Mutating a minibinder against a CheX-like domain

The starting design is a 64-residue minibinder with three helices, set against a chemotaxis phosphatase CheX-like domain-containing protein from unclassified Syntrophobacteraceae.

Target sequence: MFFTPVEFIGELQQQPLCGCRSVIVLKNEKIYQAAFYFVDAHARMITANFLGKMEDEVSSDEVMDTLKEVANMIGGSFIYHGEMEDYKLGIPAFAWLDDQAQPNLQDGLPFFLDGDLFGLAVLTQG

Starting binder: LPPISIEARAIRRALVQASILLFLRRAELEGDITEEEFERFVAGAGLSPDEKAEALEEFRRRRQ

The predicted pose of the binder on its target:
Amino acid sequence: MFFTPVEFIGELQQQPLCGCRSVIVLKNEKIYQAAFYFVDAHARMITANFLGKMEDEVSSDEVMDTLKEVANMIGGSFIYHGEMEDYKLGIPAFAWLDDQAQPNLQDGLPFFLDGDLFGLAVLTQG
Amino acid sequence: LPPISIEARAIRRALVQASILLFLRRAELEGDITEEEFERFVAGAGLSPDEKAEALEEFRRRRQ
């Protein structure tokens, strides 16, 4: 039975090469930074889905704008469901990544789309 | 909430995973997050029973 249970919490099987990152700060007396790393194809797929267009029609600026909004959405959900109502969301930031700016696997928390790696989430305390 | 295509639902589920993972890491960093607090967080996330069970097992593993 390959389809149940769904693998919600998984482990990386190999180092991904991430093409971009979006980051949002969550601030009160403590400062958290939440970073989300994506391979290029997944970044375009999210963007295409958000805009209702084909992946090959998606521009780099559209990817940037969408993944900033993704960081904002996840950060807001994290605050609301985490009962962190006194925290403020910062303005999301975005960066295209090269090979040297990849996340440390020990810090990265993989999340999956139908069993395939979708992205890595990293939470750090400043 | 946008109309649900298969892709949109799958993407939304992956984003929920990401928020759960952030909370797990927060629990590791703060050290004072209880299992009850974690359960309240996941209850609000719309997880299936199997997903909730898997997340809770991971919370317990990380708290060892």
């Amino acid at each position: 039975m390959f389809f149940t249970p769904v693998e919600f919490i998984g482990e990386l099987q190999q180092q991904p090469l991430c093409g971009c990152r979006s980051v949002i700060v969550l601030k009160n007396e403590k400062i958290y930074q939440a970073a989300f790393y994506f391979v290029d194809a997944h970044a375009r797929m999210i963007t295409a889905n958000f805009l209702g267009k084909m992946e090959d029609e998606v521009s780099s600026d559209e990817v940037m704008d969408t993944l900033k909004e993704v960081a904002n959405m996840i950060g807001g959900s994290f605050i609301y469901h985490g009962e962190m109502e006194d925290y403020k969301l910062g303005i999301p930031a975005f960066a295209w990544l090269d090979d040297q700016a990849q996340p440390n696997l020990q810090d990265g928390l993989p999340f999956f789309l139908d069993g395939d790696l979708f992205g890595l989430a990293v939470l750090t305390q400043g | 909430l946008p109309p649900i295509s298969i892709e949109a639902r799958a993407i939304r589920r992956a984003l929920v995973q990401a928020s759960i993972l952030l909370f797990l890491r927060r629990a590791e960093l703060e050290g004072d997050i209880t299992e009850e607090e974690f359960e309240r967080f996941v209850a609000g996330a719309g997880l299936s029973p199997d997903e909730k069970a898997e997340a809770l097992e991971e919370f317990r593993r990380r708290r060892q």

Helix 1 provides most of the interface, lying along a hydrophobic surface that includes target Phe36, Ile74, Phe78, Phe111 and Phe118. Helix 2 meets target His81 to Glu83, and helix 3 rests against target Phe8 and Ile9. Every structure and every effect on binding here is computed, not measured. Each mutant is compared with the current lead, the best design so far, and a mutation is kept only if it improves the prediction.

1. What happens when K52F puts an aromatic ring on helix 3? Predicted binding is unchanged. Neither lysine nor phenylalanine makes a lasting contact with the target from here, so the ring has nothing to work with.

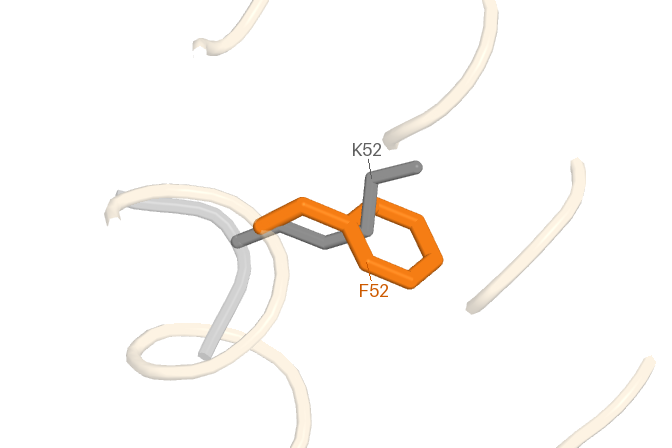
K52F, with the old side chain gray and the new one orange; target residues, blue in other close-ups, are too distant to be drawn. Each close-up shows one of several predicted models, with close polar atoms joined by dashes; only those that persist from model to model count as bonds in the text.

2. How does R26F, on helix 1, fare? It scores above the starting design and becomes the current lead. Arg26 lies against target Tyr32, Phe78 and Met84 and hydrogen-bonds to the Gly82 backbone. Phe26 gives up that bond but keeps the packing and adds target Leu123. This largely nonpolar patch probably suits a ring better than a charge.

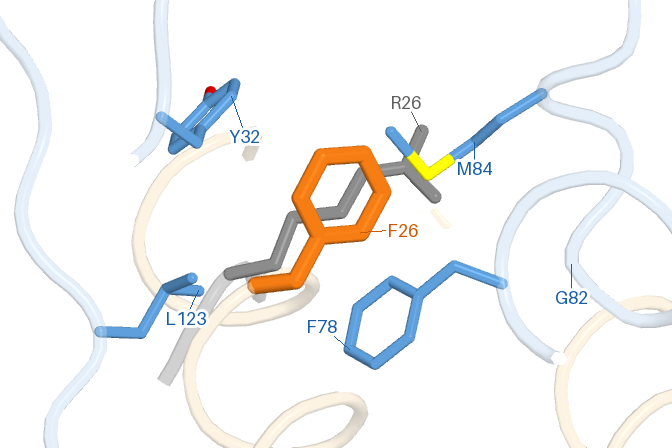
R26F beside target Tyr32, Phe78, Gly82, Met84 and Leu123.

3. Does removing a charge from helix 3 with E54Q matter? The mutation is predicted to be neutral. Glu54 touches target Pro5 and Ile9, whereas glutamine touches Phe8, apparently an even trade.

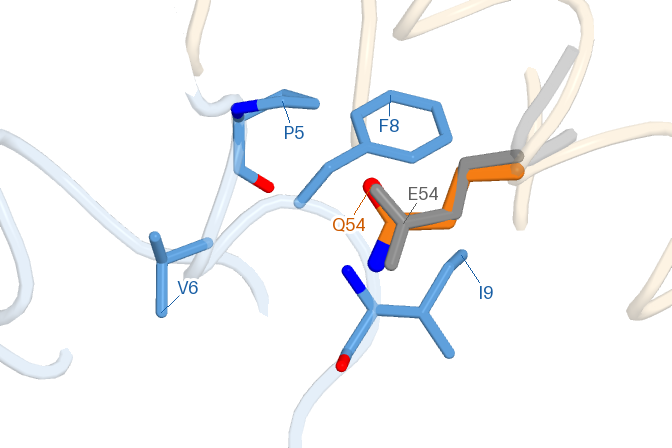
E54Q with target Pro5, Val6, Phe8 and Ile9.

4. What about adding a charge midway along helix 1, with S19E? Predicted binding is improved, and the mutation is carried forward. Serine touches only target Ile74. Glutamate also lies against Ser77 and Phe78, and hydrogen-bonds to Ser77, His81 and the Phe78 backbone. Its length seems to bring the carboxylate to polar partners beside the hydrophobic surface.

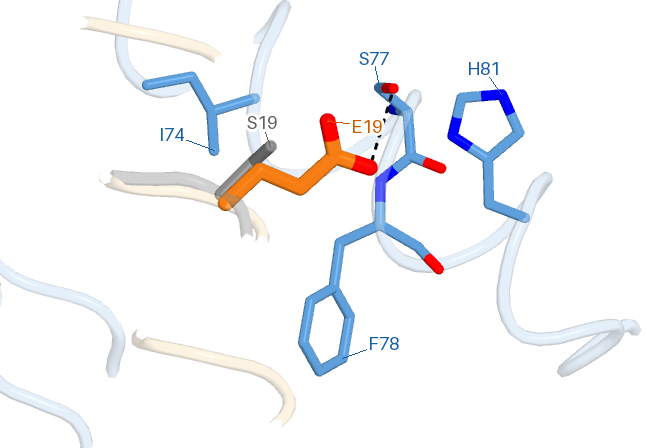
S19E with target Ile74, Ser77, Phe78 and His81.

5. What does G44Q, which adds a side chain on helix 2, do? It scores level with the current lead. The glycine backbone already hydrogen-bonds to target His81. Glutamine bonds to that residue's backbone and leans on it, with no evident net gain.

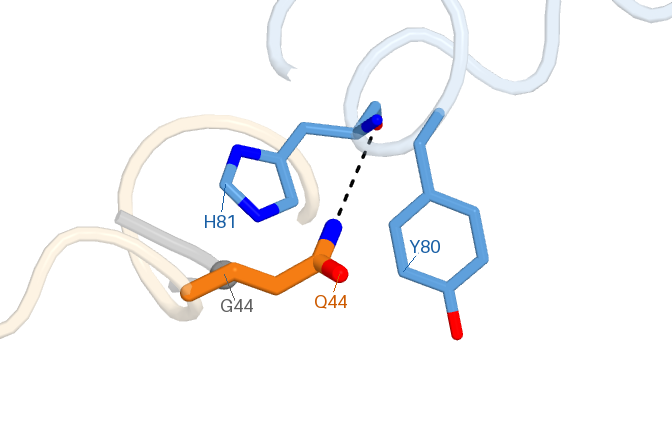
G44Q near target Tyr80 and His81.

6. How does the interface respond to A18F, on the contact face of helix 1? The mutation is predicted to destabilize the complex severely. Ala18 sits against target Phe111, while the ring pushes in among Phe36, Phe38, Ile74 and Phe118 through Ala121. Meanwhile binder Leu15 loses target Val70, and binder Gln17 loses its hydrogen bond to the target's Phe112 backbone. The bulk likely keeps the helix from seating, however many residues it touches.

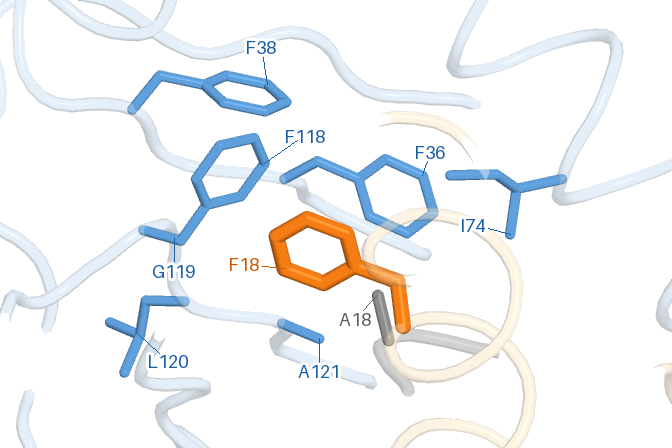
A18F among target Phe36, Phe38, Ile74 and Phe118 through Ala121.

7. Does the length of an acid matter, as in E19D? This mutant scores below the current lead. Aspartate keeps target Ile74 and the hydrogen bond to Ser77, but loses the bonds to His81 and the Phe78 backbone. The charge is the same, so reach is the likely difference.

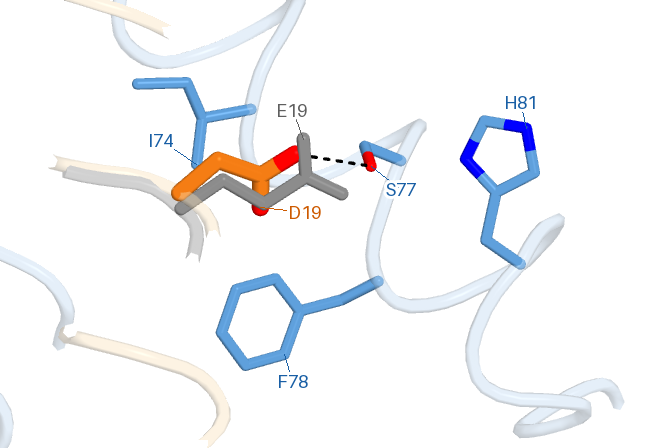
E19D with target Ile74, Ser77, Phe78 and His81.

8. What follows from reversing a charge early in helix 1 with E7R? Predicted binding stays about the same. Binder Glu7 lies near the like charge of target Glu55, but arginine only grazes Glu55, Met45 and Asn49. No steady salt bridge forms, and the original repulsion may cost little.

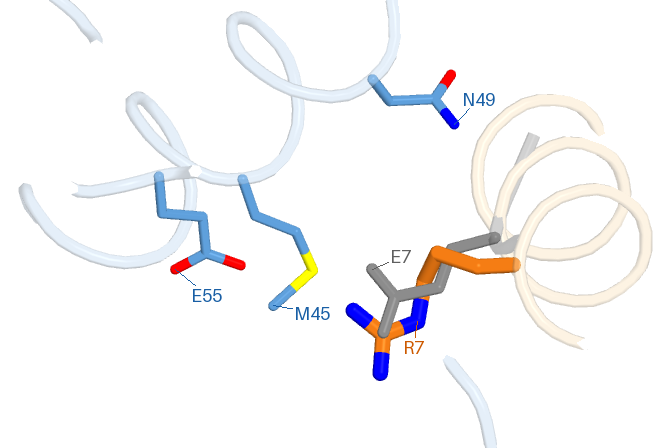
E7R near target Met45, Asn49 and Glu55.

9. How does L15F, a larger hydrophobe on helix 1, compare? Its predicted effect is neutral. Phenylalanine keeps leucine's contacts with target Val70 and Ile74 and adds Ile46 and Phe50, while binder Glu19 loses Ile74. The site seems to have room for a ring without rewarding it.

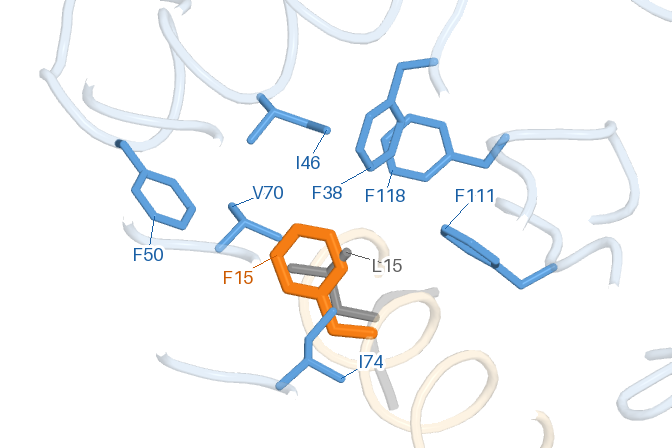
L15F among target residues including Ile46, Phe50, Val70 and Ile74.

10. Does a hydroxyl on helix 3, from A55S, make a difference? The mutant scores alongside the current lead. Alanine only brushes target Ile9, and serine brushes Phe8 and Ile9, probably too lightly for polarity to count.

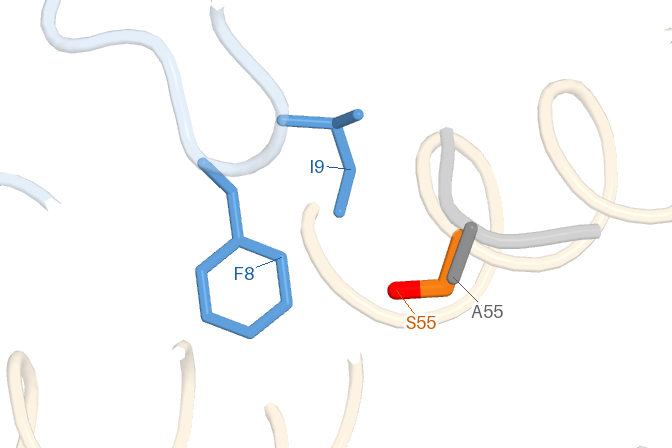
A55S beside target Phe8 and Ile9.

11. What if S5G removes a side chain from the loop before helix 1? Predicted binding is unchanged. Serine has just a glancing contact with target Asn49 and glycine has no steady one, so little is lost.

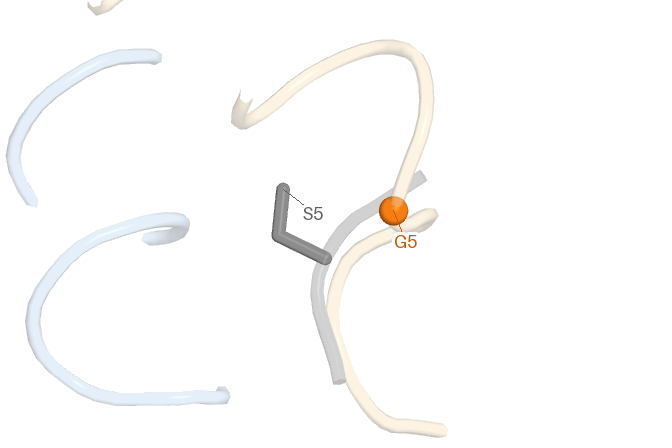
S5G, with the old binder laid onto the new pose and no target residue near enough to draw.

12. What does L22Y do in the heart of the interface? It is predicted to be strongly deleterious. Leu22 nestles among target Ala34, Phe36, Phe78, Ala121 and Leu123. Tyrosine gains a hydrogen bond to the target's Ala35 backbone but loses Phe78, and binder Glu19 and Phe26 each lose a contact too. A rigid ring with a polar tip probably fits this pocket poorly.

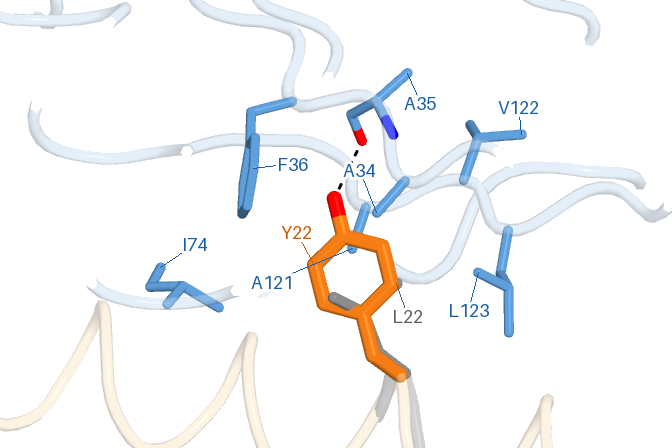
L22Y among target Ala34, Ala35, Phe36, Ile74 and Ala121 through Leu123.

13. And a charge reversal on helix 3, E54R? It scores about the same as the current lead. Arginine removes the like-charge pairing with target Glu7 and still lies against Phe8 and Ile9, keeping the hydrogen bond to the Ile9 backbone but not to that of Phe8. Together with E54Q, this suggests that charge matters little here.

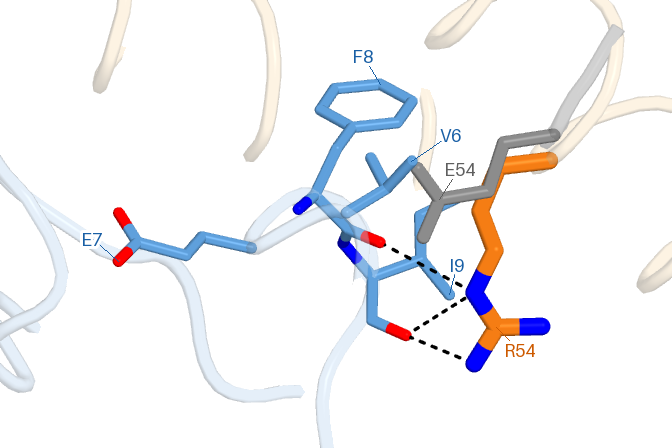
E54R with target Val6, Glu7, Phe8 and Ile9.

14. How does the pocket around Leu22 take L22M? The mutation is predicted to be neutral. Methionine retains target Ala34, Phe36 and Phe78, and exchanges Ala121 and Leu123 for Ile74. A flexible nonpolar chain appears to fill the space about as well as leucine.

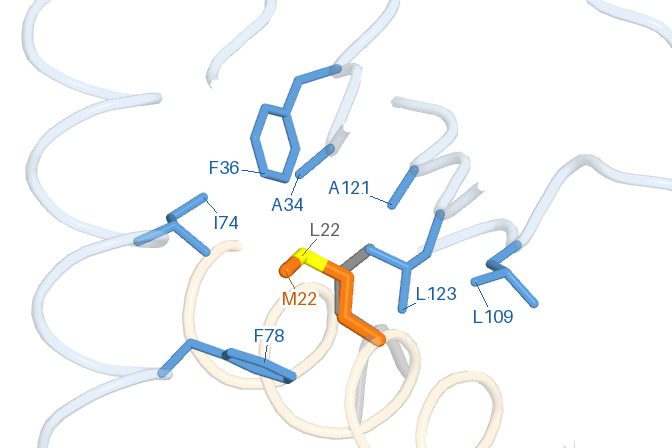
L22M among target residues including Ala34, Phe36, Ile74 and Phe78.

15. What if L22G takes that side chain away altogether? Predicted binding is sharply reduced. Where leucine fills the pocket, glycine scarcely reaches target Phe78, Ala121 and Leu123. It presumably leaves a cavity, and may also loosen the helix.

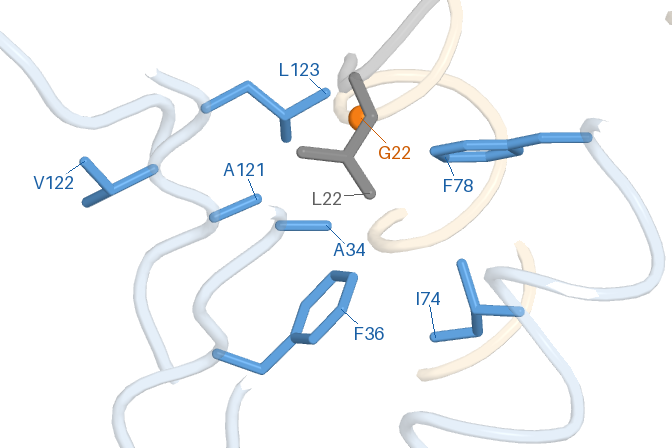
L22G with target residues including Ala34, Phe36, Phe78, Ala121 and Leu123.

16. What comes of a modest enlargement on helix 1, A14V? The mutant scores below the current lead. Alanine rests on target Phe118, and valine adds Phe111 and Leu113, so the contacts alone do not explain the drop. A β-branched side chain may crowd this spot, and it is generally less suited to a helix.

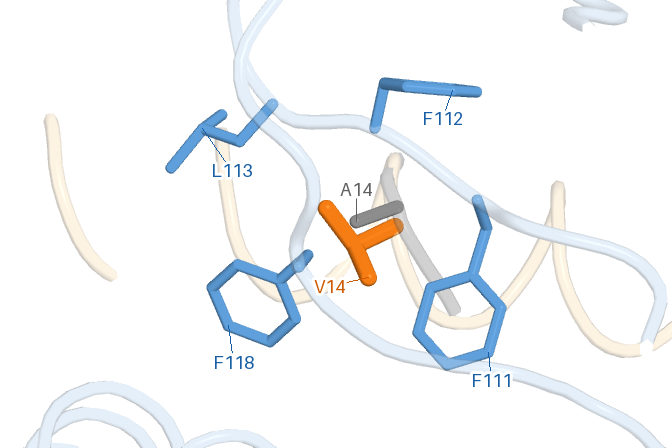
A14V beside target Phe111, Phe112, Leu113 and Phe118.

17. How does L15Y, a ring carrying a hydroxyl, perform? Predicted binding is essentially unchanged. Tyrosine meets target Val70 and Ile74 as leucine does, although contacts shift at binder Ile11 and Glu19. Position 15 thus seems much more tolerant of shape than position 22.

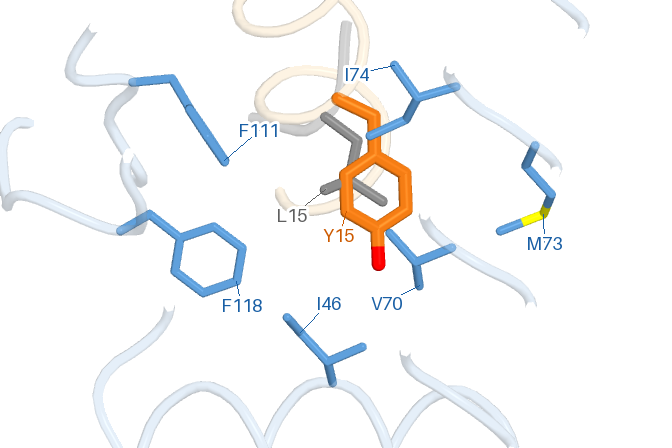
L15Y among target residues including Ile46, Val70, Met73 and Ile74.

18. What does F23H, a smaller and more polar ring on helix 1, bring? It is predicted to stabilize the complex, and this mutant becomes the current lead. Histidine keeps phenylalanine's contact with target Phe78 and adds His81. It may suit this partly polar edge better, though contacts also shift at neighboring binder residues, so the cause is uncertain.

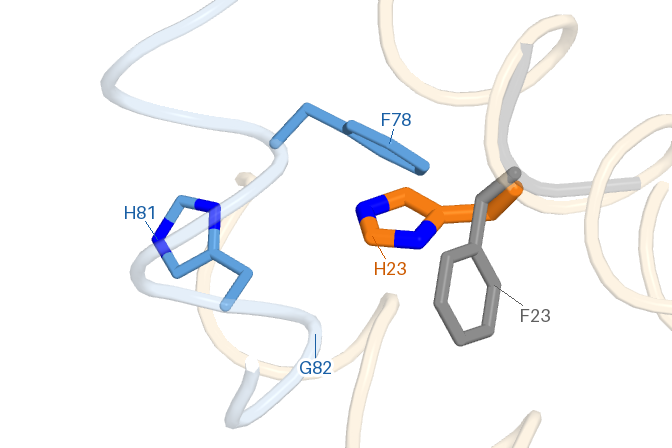
F23H beside target Phe78, His81 and Gly82.

The best design overall combines R26F, S19E and F23H. It scores far above the start, and its interface is predicted with confidence.

Final binder: LPPISIEARAIRRALVQAEILLHLRFAELEGDITEEEFERFVAGAGLSPDEKAEALEEFRRRRQ

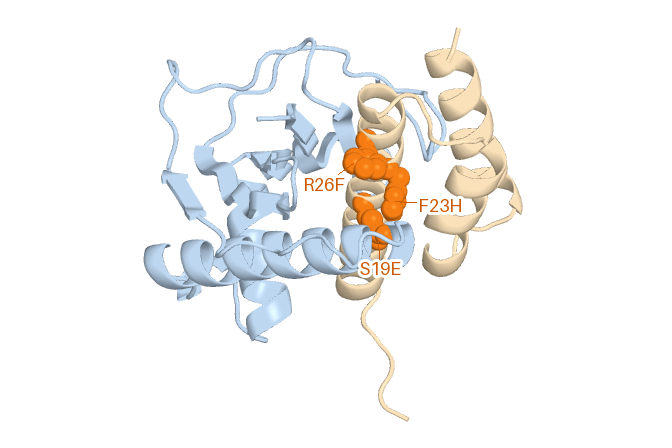
The final complex, with the target pale blue, the binder pale orange and the side chains that differ from the start as orange spheres.

So what does this target want? The predictions favor a helix laid closely along its hydrophobic surface, with small residues at binder positions 14 and 18 and leucine or methionine at 22. Position 15 accepts leucine or an aromatic ring, and position 26 prefers phenylalanine to arginine. Toward target Ser77 and His81, they favor the reach of glutamate at binder position 19 and histidine at 23. The mutations tried at positions 5, 7, 44, 52, 54 and 55 make little predicted difference. What the predictions argue against is added bulk at 14 or 18, a shorter side chain at 19, and either tyrosine or an empty pocket at 22.